Mutating a minibinder against a sugar transferase

The target is undecaprenyl-phosphate 4-deoxy-4-formamido-L-arabinose transferase from Actinomycetota, possibly just one domain of it, and the binder has 74 residues. All structures and binding effects here are computed, not measured.

Target sequence: MHTADSPTRQAPGSLPPPAPPRPDARPSRAPTETPRAPDLVLPGLSIVLPCLNEQANVADAIRAAARAASHTSLDYEIIVVDDGSTDATAEIAAGFVPRDRRVRLLIHPANRGYGAALRTGITAASMPWILLTDADLQFDLDELDDFLPQTATADLVIGWRILRRDPVGRRMNAAAWNWLVRRVFHLPVRDVDCAFKLLRASALDGITLTANGAMIDTELLVRCLAAGARITELGVHHRPRINGRQSGASPRVVMRAFAELARLRRQLAAERRAAAA

Starting binder: MKKEKDKNSIKVKKLMKKFDNVEIIIDDQEFRVLRDDKDEVYVLIDKDGDTDKIPFKDFYEAYRNGKFIIEIGA

Predicted structure:
């Protein structure tokens, strides 16, 4: 018999004490299997949902966002930005607040524009990662799972829409616009305006966004690239609008988009001149 | 335009009566808002705990003029 050291621990040759009741049996032992990589999840995620007159979609968008965030992050918040809706959008979103403390509702006093709504949500975001997406349910938010591996090497993961079923004329107009924007601003992404963008919140440190309309997407990418952000992209599925009329681009909307493009280009050129002086 | 801003103000007033956890955001600064129905004022509380009071009417006039954003569920 080899005597164990005098400490109070049990001697090797004595009967072990009765084991306490065990929970269910271990179906497989970890030592006999190759360790699996832990599931990748974000340490925290803010999902920003800009809304304007989305009473038909906002409840389902909040539920889809919460579901997607719950399996992609350790902690999350859903930031609904109501951009001065005239329908029941704000009231419907507010109904979630008593039931889920992760839902926050920010309300603009009037319509300030899509870019302004995104800026409001970005500024309010408190988590290390931010997902910018639409509340119209044209994206499957569960595709966020596919973006997570990209976060190891990228600060911005930008969606690009897999478009196989759109009408030809609409696809050609969108492609022409996207090509123009990419060429004017030298952007290394396929789909600048895709409303499915995952970004590290710290990539926005020191960046002031100024666009109030659709050029917010371009401004975001240009300014983050200038600050050294690493950008990658991933295809996402985009559902065509099923219900009724397409909210088509009116001549006023198209002219505004070109005016915003010209304004942003002049603004960036002026900033470069001021920095060189 | 003015009628639309008035309607939004009325909708927000109803929402603010339903919720205790309301903040406003002025130039990216957050203030907690407490409702005092007896004196008909909102009490605005900054991060340091300093307070200021604003009558209901003046609060909604400032909101209608775009001076701040309201957050519910802060």
């Amino acid at each position: 018999m080899h005597t164990a050291d005098s400490p109070t621990r049990q001697a090797p040759g004595s009967l072990p004490p009765p084991a306490p009741p065990r929970p269910d049996a271990r179906p497989s032992r970890a030592p006999t299997e190759t360790p699996r990589a832990p599931d990748l999840v974000l340490p925290g995620l803010s999902i920003v949902l800009p809304c304007l007159n989305e009473q038909a979609n906002v409840a389902d968008a909040i539920r889809a966002a919460a579901r997607a965030a719950s399996h992609t992050s350790l902690d999350y918040e859903i930031i609904v930005v109501d951009d001065g809706s005239t329908d029941a959008t704000a009231e419907i979103a507010a109904g979630f607040v008593p039931r889920d403390r992760r839902v926050r509702l920010l309300i603009h006093p009037a319509n300030r524009g899509y870019g302004a709504a995104l800026r409001t949500g970005i500024t309010a975001a408190s988590m290390p990662w931010i997902l910018l997406t639409d509340a119209d349910l044209q994206f499957d938010l569960d595709e966020l799972d596919d973006f997570l591996p990209q976060t190891a090497t990228a600060d911005l993961v930008i969606g690009w829409r897999i478009l196989r079923r759109d009408p030809v004329g609409r696809r050609m107009n969108a492609a022409a616009w996207n090509w123009l924007v990419r060429r004017v601003f030298h952007l290394p992404v396929r789909d600048v305006d895709c409303a499915f963008k995952l970004l590290r919140a710290s990539a926005l440190d020191g960046i002031t966004l100024t666009a109030n309309g659709a050029m917010i997407d371009t401004e975001l990418l240009v300014r983050c690239l200038a600050a050294g952000a690493r950008i990658t992209e991933l295809g996402v599925h985009h559902r065509p609008r099923i219900n009724g009329r397409q909210s088509g681009a009116s001549p006023r909307v198209v002219m505004r988009a070109f005016a915003e493009l010209a304004r942003l280009r002049r603004q960036l050129a002026a900033e470069r001149r001021a920095a060189a002086a | 335009m003015k009628k639309e801003k008035d309607k939004n103000s009325i909708k927000v007033k109803k929402l603010m009566k339903k919720f205790d956890n309301v903040e406003i955001i002025i130039d990216d600064q957050e203030f907690r808002v407490l409702r005092d129905d007896k004196d008909e004022v909102y009490v605005l509380i900054d991060k340091d705990g300093d307070t200021d009071k604003i009558p209901f009417k003046d609060f909604y006039e400032a909101y209608r003029n775009g001076k701040f954003i309201i957050e519910i569920g802060a």

The binder lays its last strand alongside a target strand, with I70 and I72 making backbone hydrogen bonds to target I107 and L105. Binder I69 rests on target L106, H108 and T120, and E71 forms a salt bridge with target R104. The first helix runs past target T86, E91 and P109, and binder F19, in a loop, covers target A94, V97 and P98. From the second helix, Y63 reaches the target's I107–P109 stretch.

This design is the first baseline, and any trial that improves on the baseline replaces it. In the text below, positions up to 74 are the binder's and higher ones the target's.

1. N8S, V12F, F19R and E71V together are predicted to bind much more weakly. S8 drops the hydrogen bond to the P109 backbone, F12 loses I107, and R19 only grazes A94. V71 still touches L106 but has no charge to pair with R104. With so much lost at once, no single mutation can take the blame.

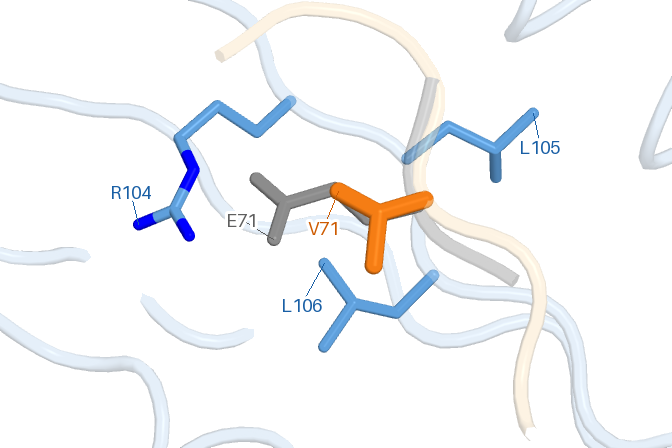
Binder E71V near target R104, L105 and L106, with the old side chain gray, the new one orange and target residues blue. In every panel, a dashed line is a polar contact in that particular model; the description keeps to bonds found in a majority of the models.

2. With N8D, F19D, F68M and I70Y, the binder is much less likely to bind, by the model. No reliable complex emerges, so there are no new contacts to read. Plausible problems are a carboxylate facing the nonpolar patch that F19 covers and a bulky ring at the strand pairing.

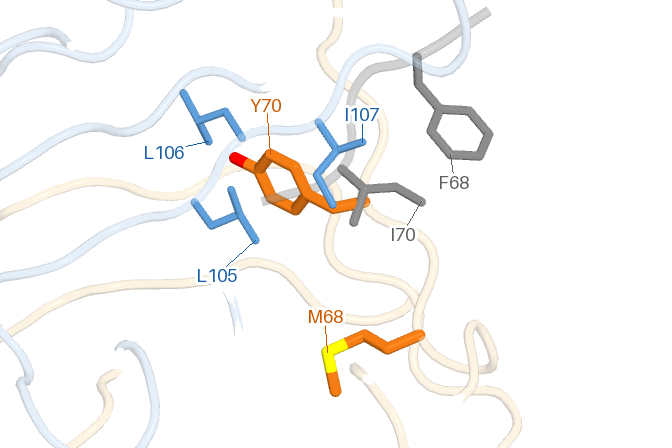
Binder I70Y and F68M beside target L105, L106 and I107.

3. D50K leaves predicted binding about the same. Neither side chain at this fourth-strand position holds a contact with the target, which probably explains why reversing the charge matters so little.

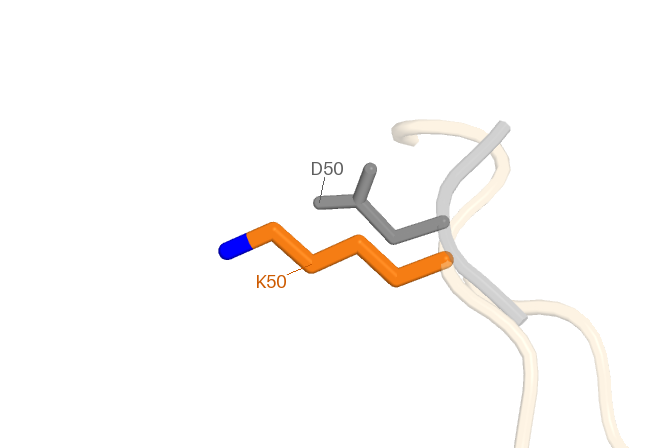
Binder D50K, with no target residue near enough to draw.

4. The combination K11N, Y63D, I69F and I70L is predicted to bind more weakly. The binder shifts, and N11 meets P109 instead of T86, D87 and E91. D63 gives up the tyrosine's contacts, F69 loses H108, and L70 keeps the backbone bond to I107. A new salt bridge from K18 to E91 apparently does not compensate.

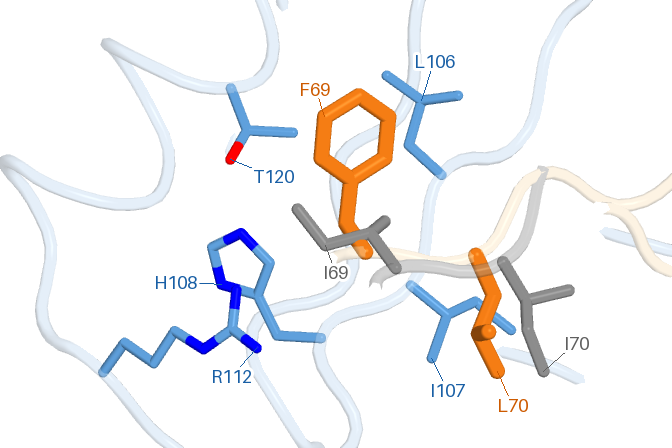
Binder I69F and I70L with target L106, I107, H108, R112 and T120.

5. K53E, I70V, G73K and A74N give a design predicted to bind more tightly, and all four carry into the new baseline. The terminal N74 hydrogen-bonds to the V97 backbone and leans on R101, where alanine had no lasting contact. V70 preserves the strand pairing, K73 stays marginal, and E53 is off the interface. Anchoring the tail is a reasonable explanation, though N74 is not tested alone.

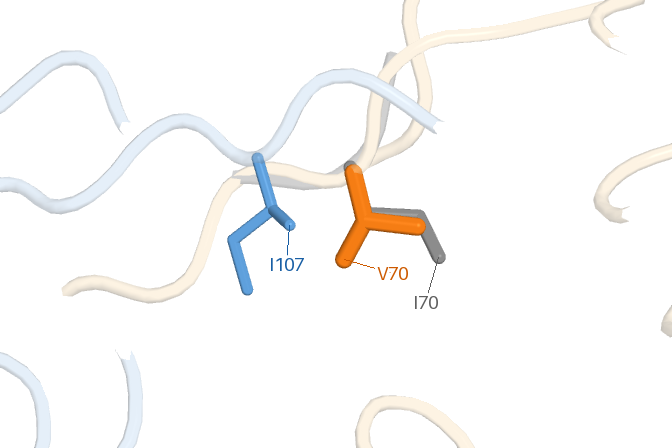
Binder I70V next to target I107.

6. E4Y makes no real difference to predicted binding. The tyrosine, early in the first helix, keeps the T86 contact and adds a hydrogen bond to the G84 backbone. An extra bond at the rim may gain little over bonding to water, and E4 stays.

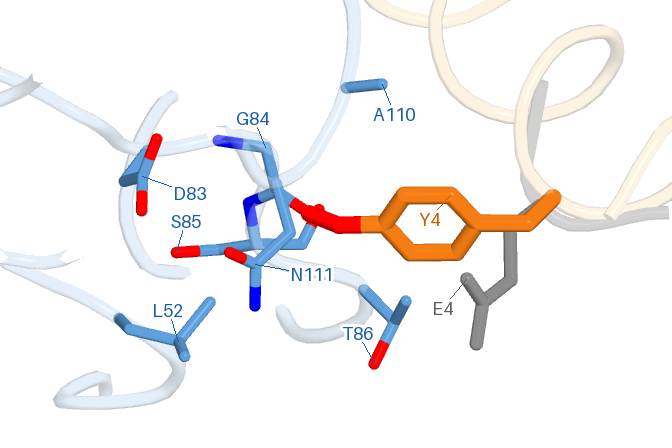
Binder E4Y among target G84, S85, T86, A110 and their neighbors.

7. A binder carrying K11Y, F19K, I25R and I69M is predicted to bind far more weakly. Y11 lies against A90, E91 and I107 but lacks lysine's bonds to the backbone of S85 and D87. K19 leaves the nonpolar patch, and R25, in the first strand, brings positive charge close to R104. M69 retains L106 and H108 and adds T120, so the other changes look more suspect.

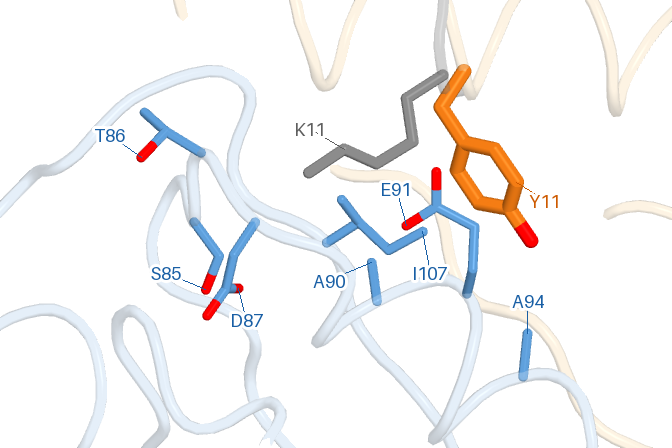
Binder K11Y with target S85, T86, D87, A90, E91, A94 and I107.

8. Y63E, G66S, V70A and I72L make the binder much less likely to bind, by the model, which cannot place it with confidence. The set removes the ring beside P109, replaces a flexible loop glycine whose backbone bonds to R112, and swaps out both beta-branched residues at the strand pairing. Any of these could contribute.

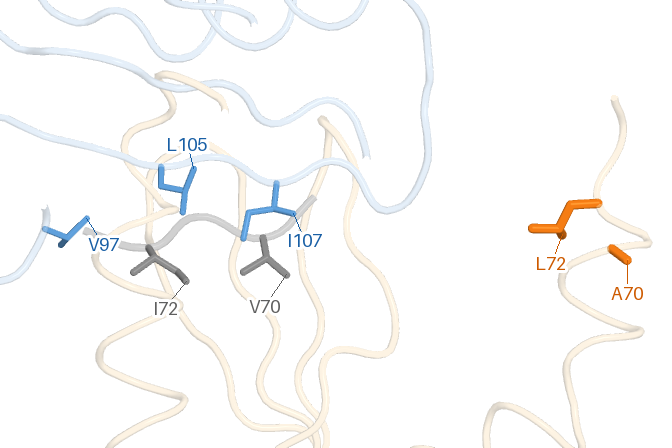
Binder I72L and V70A, laid onto the earlier design's pose, with target V97, L105 and I107.

9. Y63F alone is predicted to bind more tightly and joins the baseline. Without the hydroxyl, the hydrogen bonds to the backbone of I107 and H108 disappear, but the ring sits against H108 and P109, and N8 gains a bond to the H108 backbone. The ring seems to be the useful part, with asparagine perhaps the better partner for that backbone.

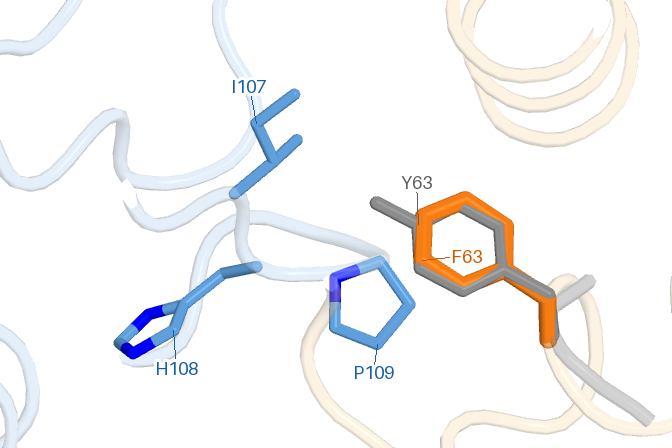
Binder Y63F against target I107, H108 and P109.

10. For V70T, the prediction is much weaker binding. The backbone bond to I107 survives, but the binder shifts, N8 loses H108 and P109, and E4 leaves T86. Threonine is close to valine in shape, so its polarity is the likely cause, perhaps by unsettling the packing that positions the first helix.

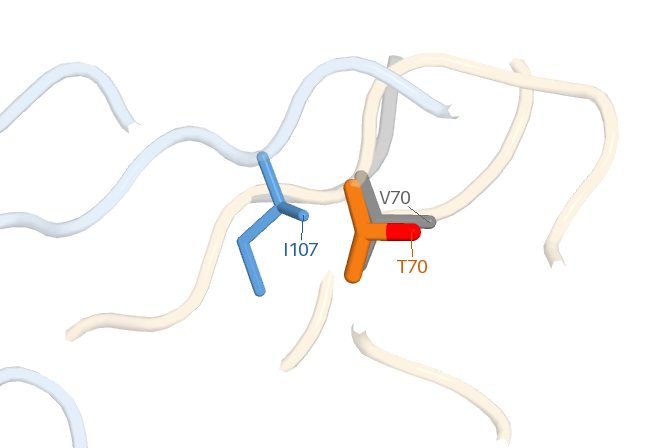
Binder V70T beside target I107.

11. After F19L, D28K, G66V and F68M, all in loops, the design is much less likely to bind, by the model. It finds no dependable binding position. D28 and F68 are peripheral in the baseline, while leucine may cover the F19 patch less well and valine may strain the glycine loop, but these remain guesses.

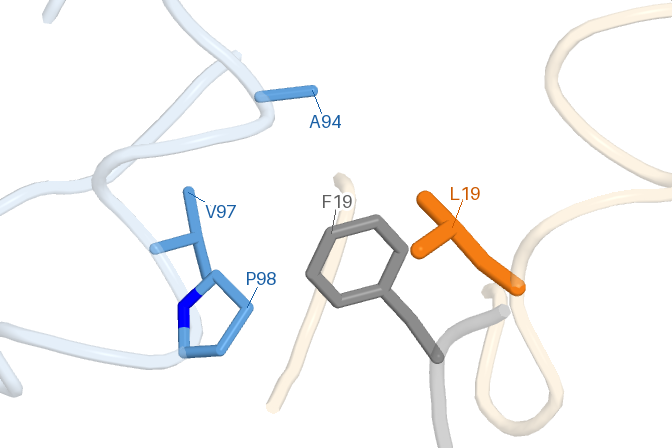
Binder F19L facing target A94, V97 and P98.

12. Predicted binding is essentially unchanged by F19Y, so phenylalanine stays. The tyrosine keeps A94 and P98, though not V97, and K11 trades its salt bridge with E91 for one with D82. The patch appears to accept either aromatic ring.

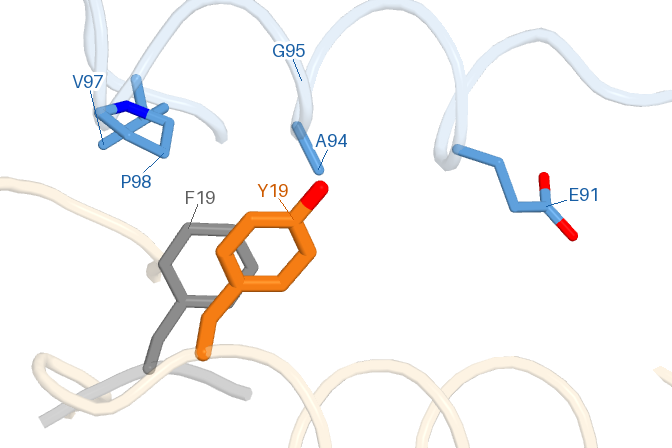
Binder F19Y with target E91, A94, G95, V97 and P98.

13. By the model, K11Q, E71M, I72Y and N74Y leave the binder far less likely to bind. No trustworthy arrangement is found. The mutations remove the charges that pair with E91 and R104 and put large rings at both positions that contact V97 from the binder's tail, so the causes cannot be separated.

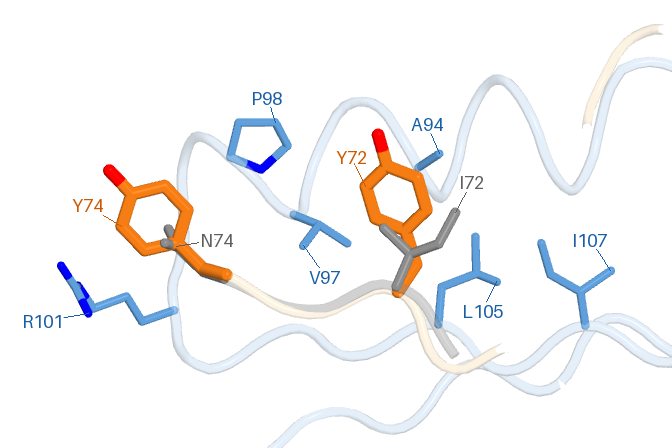
Binder I72Y and N74Y near target A94, V97, P98, R101, L105 and I107.

14. I72R by itself makes binding much less likely, by the model, with no well-defined complex. In the baseline, isoleucine nestles against V97 and L105 while its backbone pairs with L105. A long, charged side chain probably cannot be accommodated in that greasy spot.

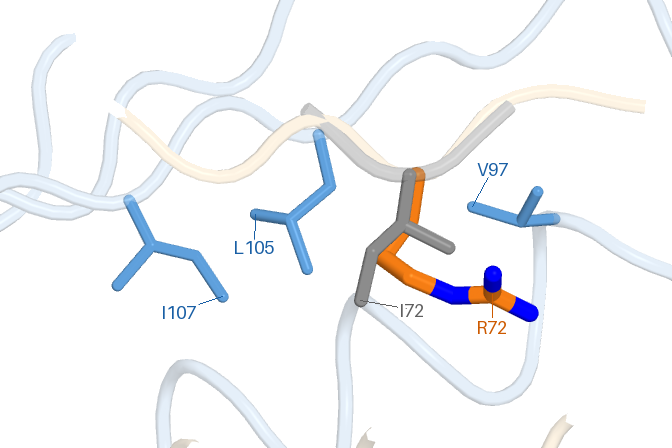
Binder I72R with target V97, L105 and I107.

15. Together, E4S, K11H, F19E and K73Y are predicted to bind much more weakly. S4 only brushes G84 and T86, and Y73 remains marginal. H11 hydrogen-bonds to E91 and the D87 backbone but forms no salt bridge, while E19 scarcely reaches A94 and P98. Once more a charge at position 19 accompanies a large loss, though never in isolation.

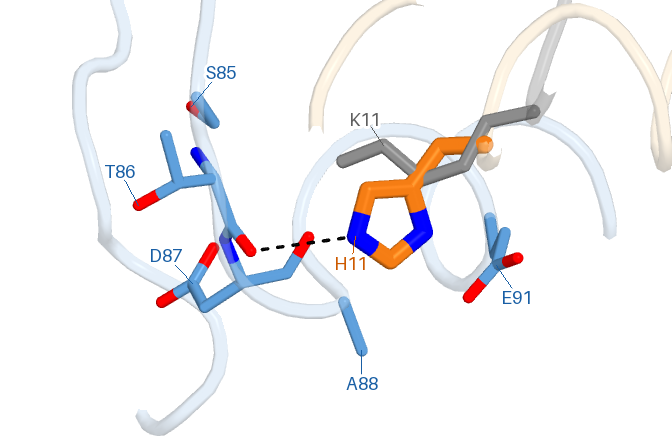
Binder K11H beside target S85, T86, D87, A88 and E91.

The best design comes from trial 9 and carries K53E, Y63F, I70V, G73K and A74N. It is predicted to bind more tightly than the start, and its modelled interface is confident.

Final binder: MKKEKDKNSIKVKKLMKKFDNVEIIIDDQEFRVLRDDKDEVYVLIDKDGDTDEIPFKDFYEAFRNGKFIVEIKN

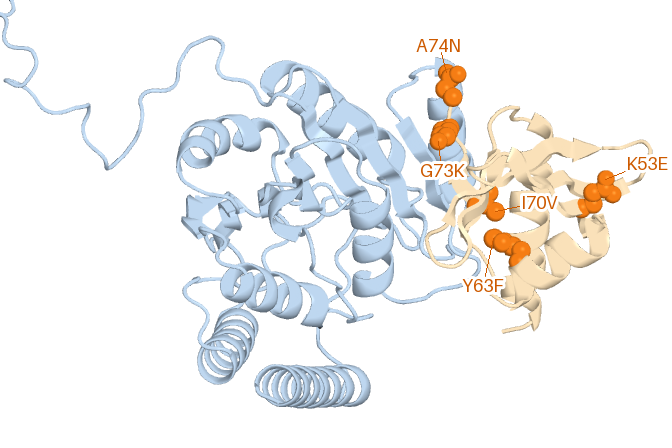
The whole final complex, with the target pale blue, the binder pale orange and side chains that differ from the start as orange spheres.

The predictions favor a binder strand paired with target L105–I107, with valine or isoleucine at 70 and isoleucine at 72. Around it, they favor phenylalanine at 63 against H108 and P109, and an aromatic ring at 19 over A94 and P98. The supporting residues, not tested singly, are N8 and N74 for target backbone bonds, K11 for E91, E71 for R104, V12 and I69 for nonpolar contact, and G66 beside R112. Positions 4 and 50 tolerate the changes tried. The clearest things to avoid are threonine at 70 and arginine at 72, followed, on evidence from combined mutations only, by charge at 19 or 63.